Reshaping a nanobody against a zinc transporter binding protein

The starting design is a 112-residue nanobody modelled against a largely helical, acidic surface of a zinc ABC transporter substrate-binding protein from Bacteroidota. All structures here are computer-generated, and the effects on binding are predicted from them, not measured.

Target sequence: MKLLINQSKPWAIVLGLLVLISACGGEKTSEELQEAFQLHEEALKIRQQAEEKVGELVAITDSVFIQTHQADLEALQESLHEWDEQLVEVPGFEEEHDHNHEGHDHHDHNAAPELSPKEHLDIQQHLLAEIKTIAERARQIQP

Starting nanobody: EVQLVESGGGLVQAGGSLRLSCVASGIISRAGWMAWYRQPPGNERDWVATIIAGLTFYADSVKGRFTVSRDNAKNTLYLQMNSLEPEDTATYYCWDEKNDIWGQGTLVTVSS

Residues are numbered sequentially along each chain, without an antibody scheme. In the nanobody's CDR1 loop, R30 forms a salt bridge with target E82. In CDR2, I52, A53, L55 and F57 cover a patch that includes target V88, I123 and H126. K98 in CDR3 pairs with target E85, while framework residues Y37, W47 and W102 meet the target between D108 and P113. Each step below modifies the parent sequence, meaning the best design so far.

Step 1 makes S29R and G32S in CDR1, and the variant comes out about level in the prediction. Both original residues graze target E85. In a shifted pose, R29 finds no lasting partner despite the nearby acids, while S32 rests on target Q86. Binder F57 gains target L115 and W95 loses target A112, so the gains and losses may cancel. The parent sequence stays.

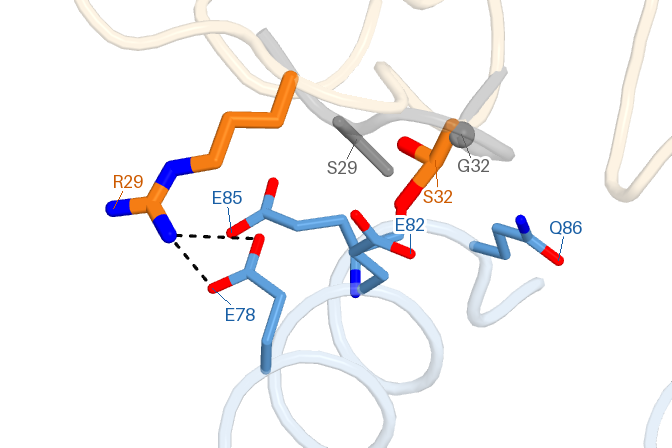
S29R and G32S near target E82, E85 and Q86, with the old binder laid onto the new pose, old side chains gray, new ones orange and target residues blue. The close-ups each come from a single predicted structure, whose polar contacts are dashed; some don't hold up in repeat predictions, and the text doesn't count them.

Step 2 trims CDR2 with I52V and A53G, and predicted binding is essentially unchanged. The pose adjusts so that V52 keeps target V88 and adds Q86, and binder W33 also reaches V88. G53 only brushes target Q86, giving up alanine's packing on L127 and its backbone hydrogen bond to H126. Neither change is kept.

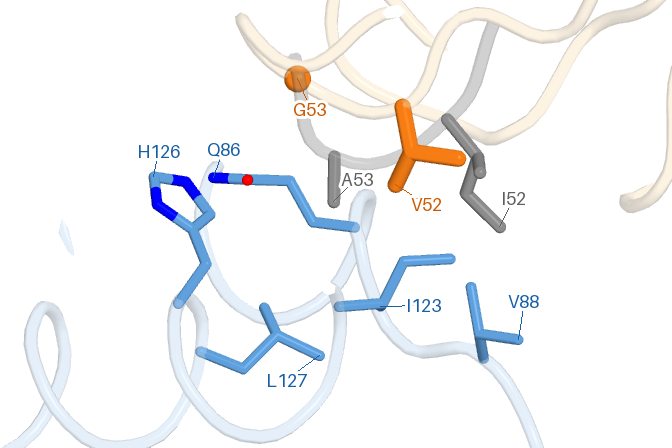
I52V and A53G beside target Q86, V88, H126 and L127.

Step 3 combines G32L in CDR1 with L55Y in CDR2 and comes out behind in the prediction. G32 sits at the edge of target E85, and L55 lies against target D122, I123 and H126. Both replacements add bulk, so crowding is plausible, but the variant cannot be placed reliably enough to show it.

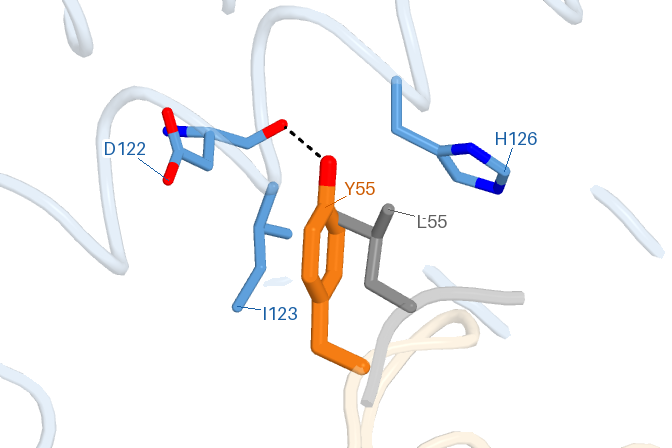
L55Y with target D122, I123 and H126.

Step 4 pairs L55Y with A31S in CDR1, and the result is expected to be a weaker binder. Serine adds a hydroxyl where alanine rests on target Q86, and again no dependable pose emerges. Since L55Y is common to both setbacks, suspicion falls on the rigid tyrosine ring, which may fit the target helix less well than leucine.

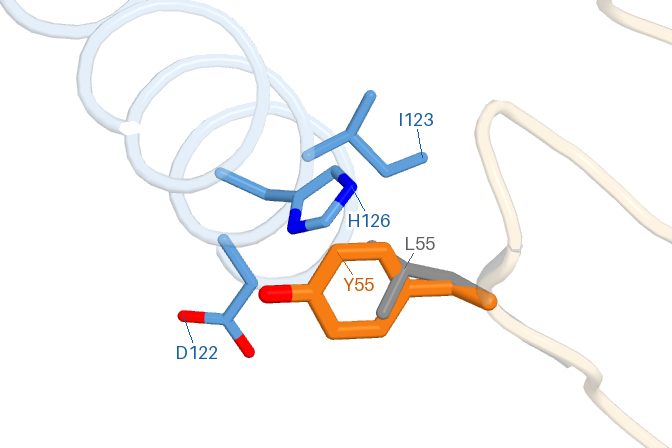
L55Y, here paired with A31S, near target D122, I123 and H126.

Step 5 brings I52V together with W95Y in CDR3 and comes out ahead in the prediction. The pose shifts, with V52 lying on target I123 where isoleucine lay on V88. Y95 gives up tryptophan's contact with target A112, while framework E44 picks up target H109. Binder A31 and A53 leave target Q86, and K98 loses its salt bridge. With so much lost, the contacts do not readily explain the gain. I52V also appeared in the level step 2, and neither change can be credited alone. Both enter the parent sequence.

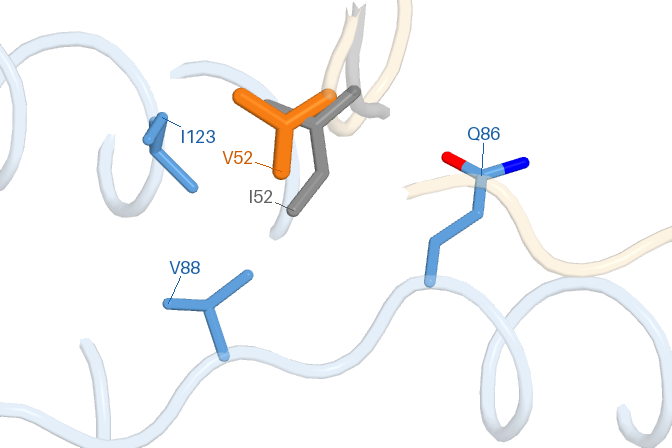
I52V among target Q86, V88 and I123.

Step 6 tries A31K and L55W, which fall behind the new parent sequence in the prediction. In the parent, A31 skims target E85 and L55 sits against target D122 and I123. The variant has no trustworthy pose. Tryptophan may share tyrosine's apparent difficulty at position 55, though this step cannot separate it from the lysine.

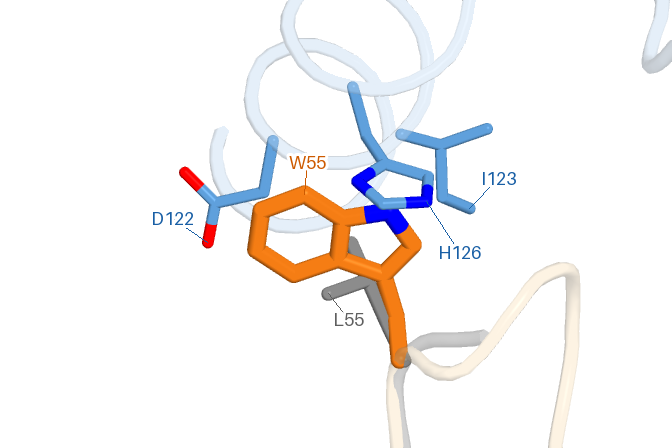
L55W near target D122, I123 and H126, with the variant laid onto the earlier pose.

Step 7 introduces R30Q in CDR1 and K98Y in CDR3, and weaker binding is expected. The parent's R30 forms salt bridges with target E78 and E82, and K98 donates hydrogen bonds to the backbone of target E85 and L87. The variant's placement is uncertain, but removing positive charges probably reduces attraction to this acidic surface.

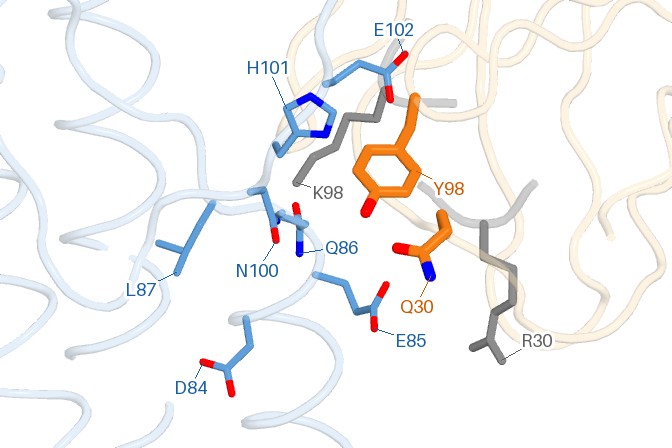
K98Y and R30Q, with target D84, E85, Q86 and L87.

With A31Y in CDR1 and F57G in CDR2, step 8 comes out behind in the prediction. A large ring replaces an alanine that hardly meets the target, while the ring covering target E119 and I123 disappears. No reliable pose results. Glycine cannot supply phenylalanine's nonpolar surface, which is a likely cost.

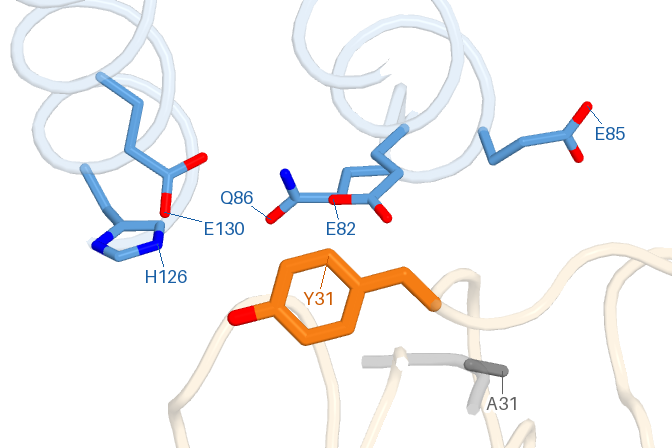
A31Y near target E85, Q86, H126 and E130.

Step 9 makes F57D and the reversion Y95W, and the variant is expected to be a much weaker binder. Y95 has no stable target contact to lose, although reverting it undoes part of step 5. Aspartate at 57 would put a negative charge beside target E119 and greasy I123. That mismatch is inferred from the parent, because the variant finds no convincing position.

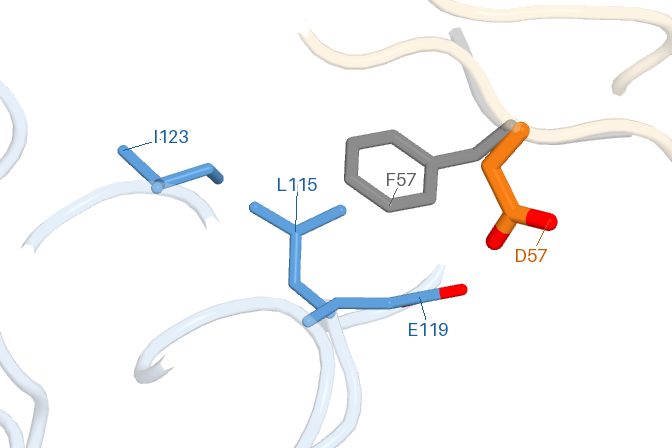
F57D near target L115, E119 and I123, with the variant laid onto the earlier pose.

Step 10 places leucines in CDR2 and CDR3, A53L and E97L, and lands far behind in the prediction. A53 tucks against target L127 with its backbone hydrogen-bonded to H126, whereas E97 only grazes target A112. The new contacts cannot be read with confidence, but a backbone so close to the target may leave little room for leucine.

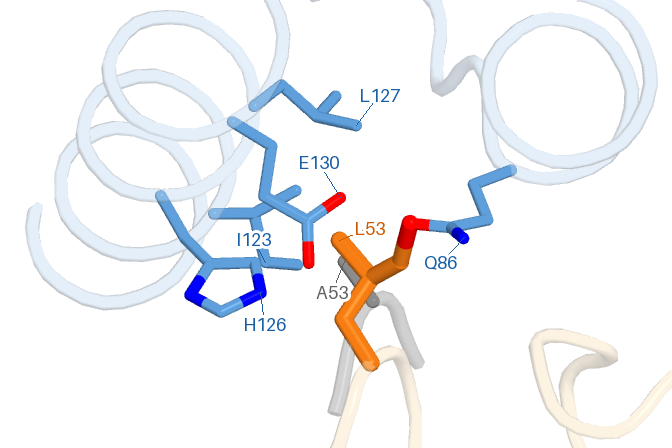
A53L among target Q86, H126, L127 and E130.

Step 11 shortens two side chains through F57G and K98S, and much weaker binding is expected. The phenyl ring on target E119 and I123 is gone, and serine is probably too short to reach the backbone of target E85 and L87 as lysine does. With no credible pose, the blame cannot be divided. The parent sequence is still the one from step 5.

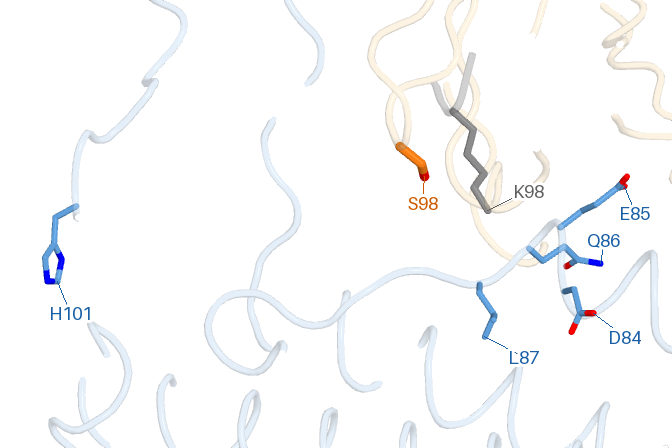
K98S beside target D84, E85, Q86 and L87.

Step 12 joins A31K in CDR1 to E97A in CDR3 and comes out far ahead in the prediction. Where alanine only skimmed target E85, K31 lies along target Q86 and forms a salt bridge with E130. Position 97 remains marginal, now brushing target N110. As the pose shifts, binder W33 settles onto target N110, A111 and A112, while the links from R30 to target E78, Y37 to target A112 and E44 to target H109 disappear.

Both changes make the nanobody more positive, which plausibly suits an acidic target, though their separate contributions are unknown. The result also points to L55W as the likelier problem in step 6, which contained the same lysine. A31K and E97A join the parent sequence.

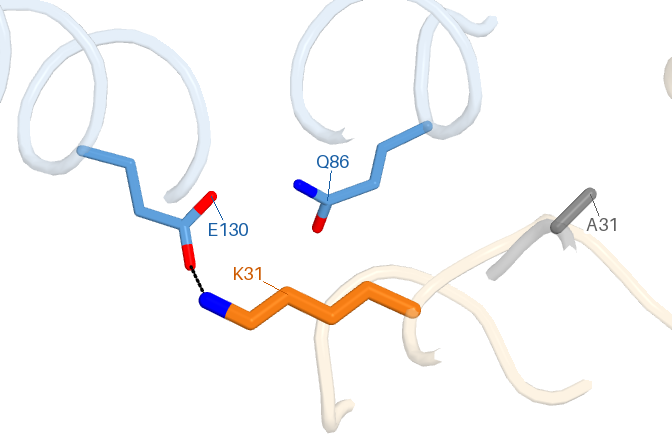
A31K with target Q86 and E130, the old binder laid onto the new pose.

Step 13 alters CDR2 with A53Y and F57D, and the prediction puts it far behind. In the parent, A53 sits against target H126, and F57 spans target L115, E119 and I123. The variant cannot be positioned reliably. It combines two suspected liabilities, a big side chain at 53 and an acid at 57.

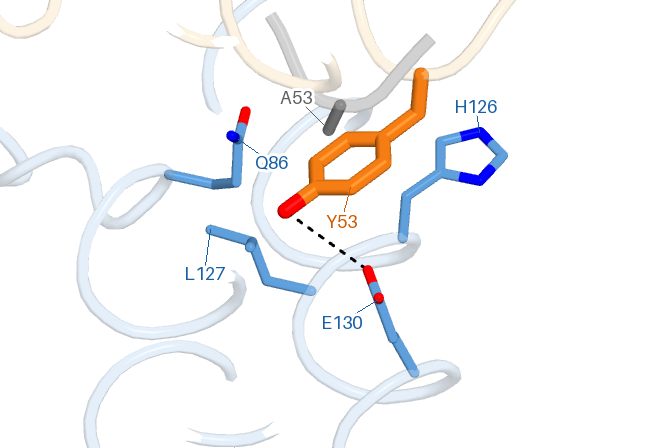
A53Y near target Q86, H126, L127 and E130.

Step 14, K31L with L55H, is expected to give a much weaker binder. L31 loses both target Q86 and the salt bridge to E130. H55 still lies on target D122 and I123, though it is more polar than leucine. The pose moves, giving R30 new contacts with target E78, H81 and E85, but pulling W33 off target N110 and A111 and breaking Y37's hydrogen bond to target E114. This fits an important role for K31 without isolating it.

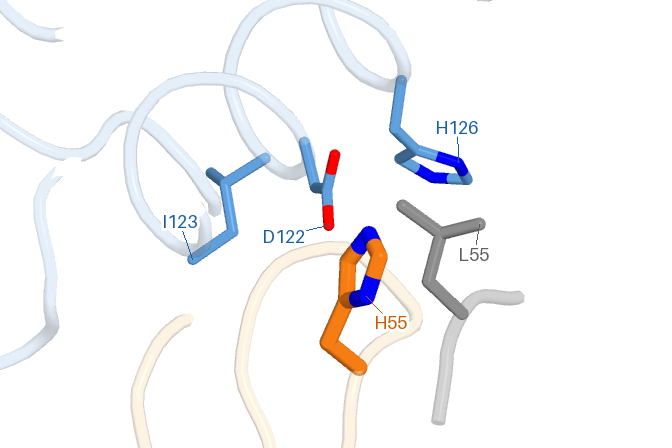
L55H against target D122, I123 and H126.

Step 15 tests L55W with K98N and finishes far behind in the prediction. W55 trades target D122 for H126 while keeping I123. N98 still touches target E85 and hydrogen-bonds to its backbone, but carries no charge. In the altered pose, W33 loses target N110, Y37 loses target E114, and W47 slides from E114 to P113. Changed residues can look well placed while contacts elsewhere suffer.

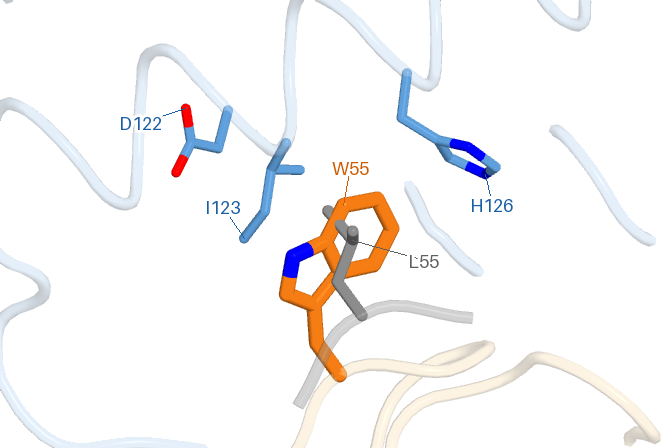
L55W beside target D122, I123 and H126.

Step 16 makes R30Y and K98Q, for what is expected to be a weaker binder. R30 only just reaches target E82 in this parent, and Y30 has no persistent partner. Q98 keeps a trace of lysine's contact with target E85, and A53 stops packing against target H126 as the pose moves. As in step 7, the lost positive charge may matter, even without close salt bridges.

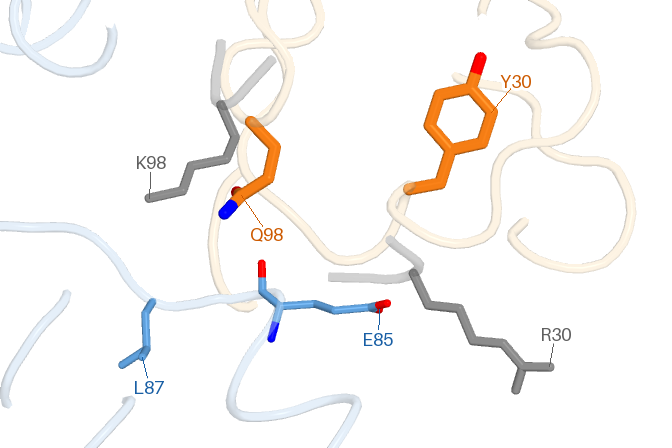
K98Q and R30Y with target E85 and L87, the old binder laid onto the new pose.

Step 17 changes neighbours in CDR2, A53G and G54P, and comes out ahead in the prediction. G53 gives up the backbone hydrogen bond to target H126, but P54 now presses on that histidine, where G54 had no stable contact. Binder R30 closes on target E82, and W33 gains a backbone-to-backbone hydrogen bond with target E85 while losing A111. Proline may stiffen the turn, with glycine letting it bend suitably, though proline is never tried alone. Both changes pass into the parent sequence.

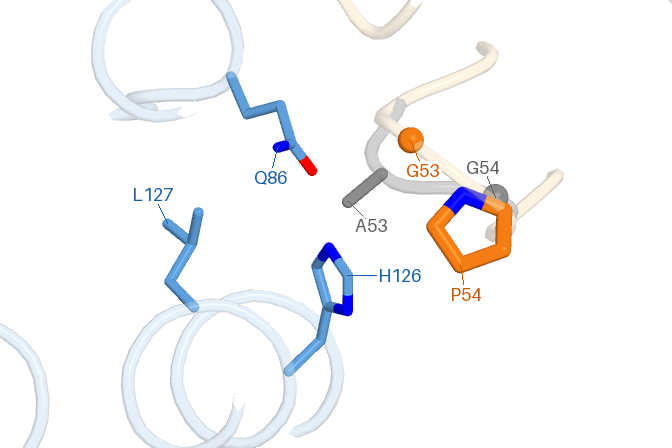
A53G and G54P beside target Q86, H126 and L127.

Step 18 applies W33I in CDR1 and L55D in CDR2, and the variant drops far behind in the prediction. I33 keeps target V88 and reaches P113, but loses H109, N110, A112 and the backbone bond to E85. D55 hydrogen-bonds to target H126 yet no longer covers I123. In the shifted pose, R30 and K31 find new polar contacts at target E85 and E82, while Y37 loses target E114 and W47 loses target L115. The new polar links apparently cannot replace the broad packing, and the parent sequence stands.

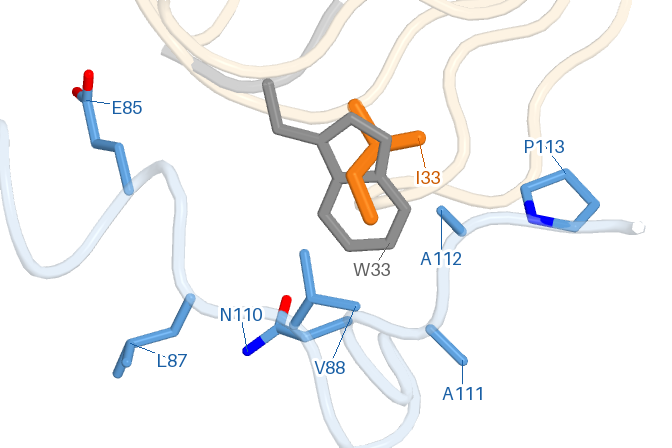
W33I near target E85, V88, N110, A112 and P113.

The best design overall is the one from step 17, carrying A31K, I52V, A53G, G54P, W95Y and E97A. It comes out far ahead of the starting design in the prediction, and its interface is modelled with confidence.

Final nanobody: EVQLVESGGGLVQAGGSLRLSCVASGIISRKGWMAWYRQPPGNERDWVATIVGPLTFYADSVKGRFTVSRDNAKNTLYLQMNSLEPEDTATYYCYDAKNDIWGQGTLVTVSS

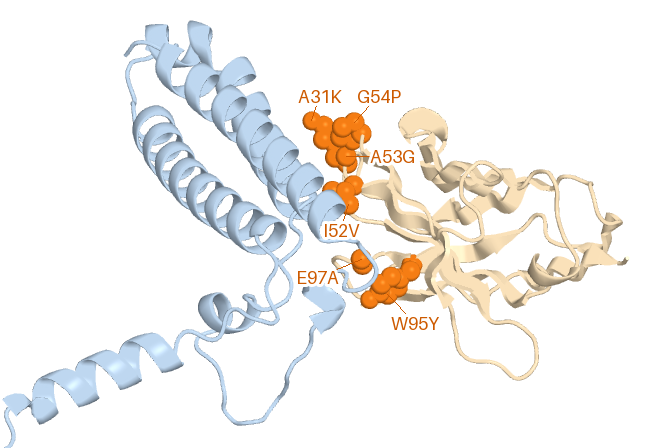
The whole final complex, with the target pale blue, the binder pale orange and side chains that differ from the start as orange spheres.

The predictions favor a binder that combines positive charge with closely fitted nonpolar packing, although the changes always come in pairs and each position's preference is an inference. Long basic side chains suit the target's acids: binder R30 meets E82, K31 meets E130, and K98 lies against E85. Binder W33 spreads a broad aromatic surface over target V88, H109, N110 and A112, supported by framework Y37 and W47 around target E114 and L115. In CDR2, the favored arrangement places V52, L55 and F57 around target I123, with a small residue at 53 and P54 against target H126.

The predictions argue against bulk at binder position 53, aromatic or polar replacements for L55, glycine or aspartate in place of F57, a smaller side chain at 33, and removal of the positive charges at 30, 31 and 98.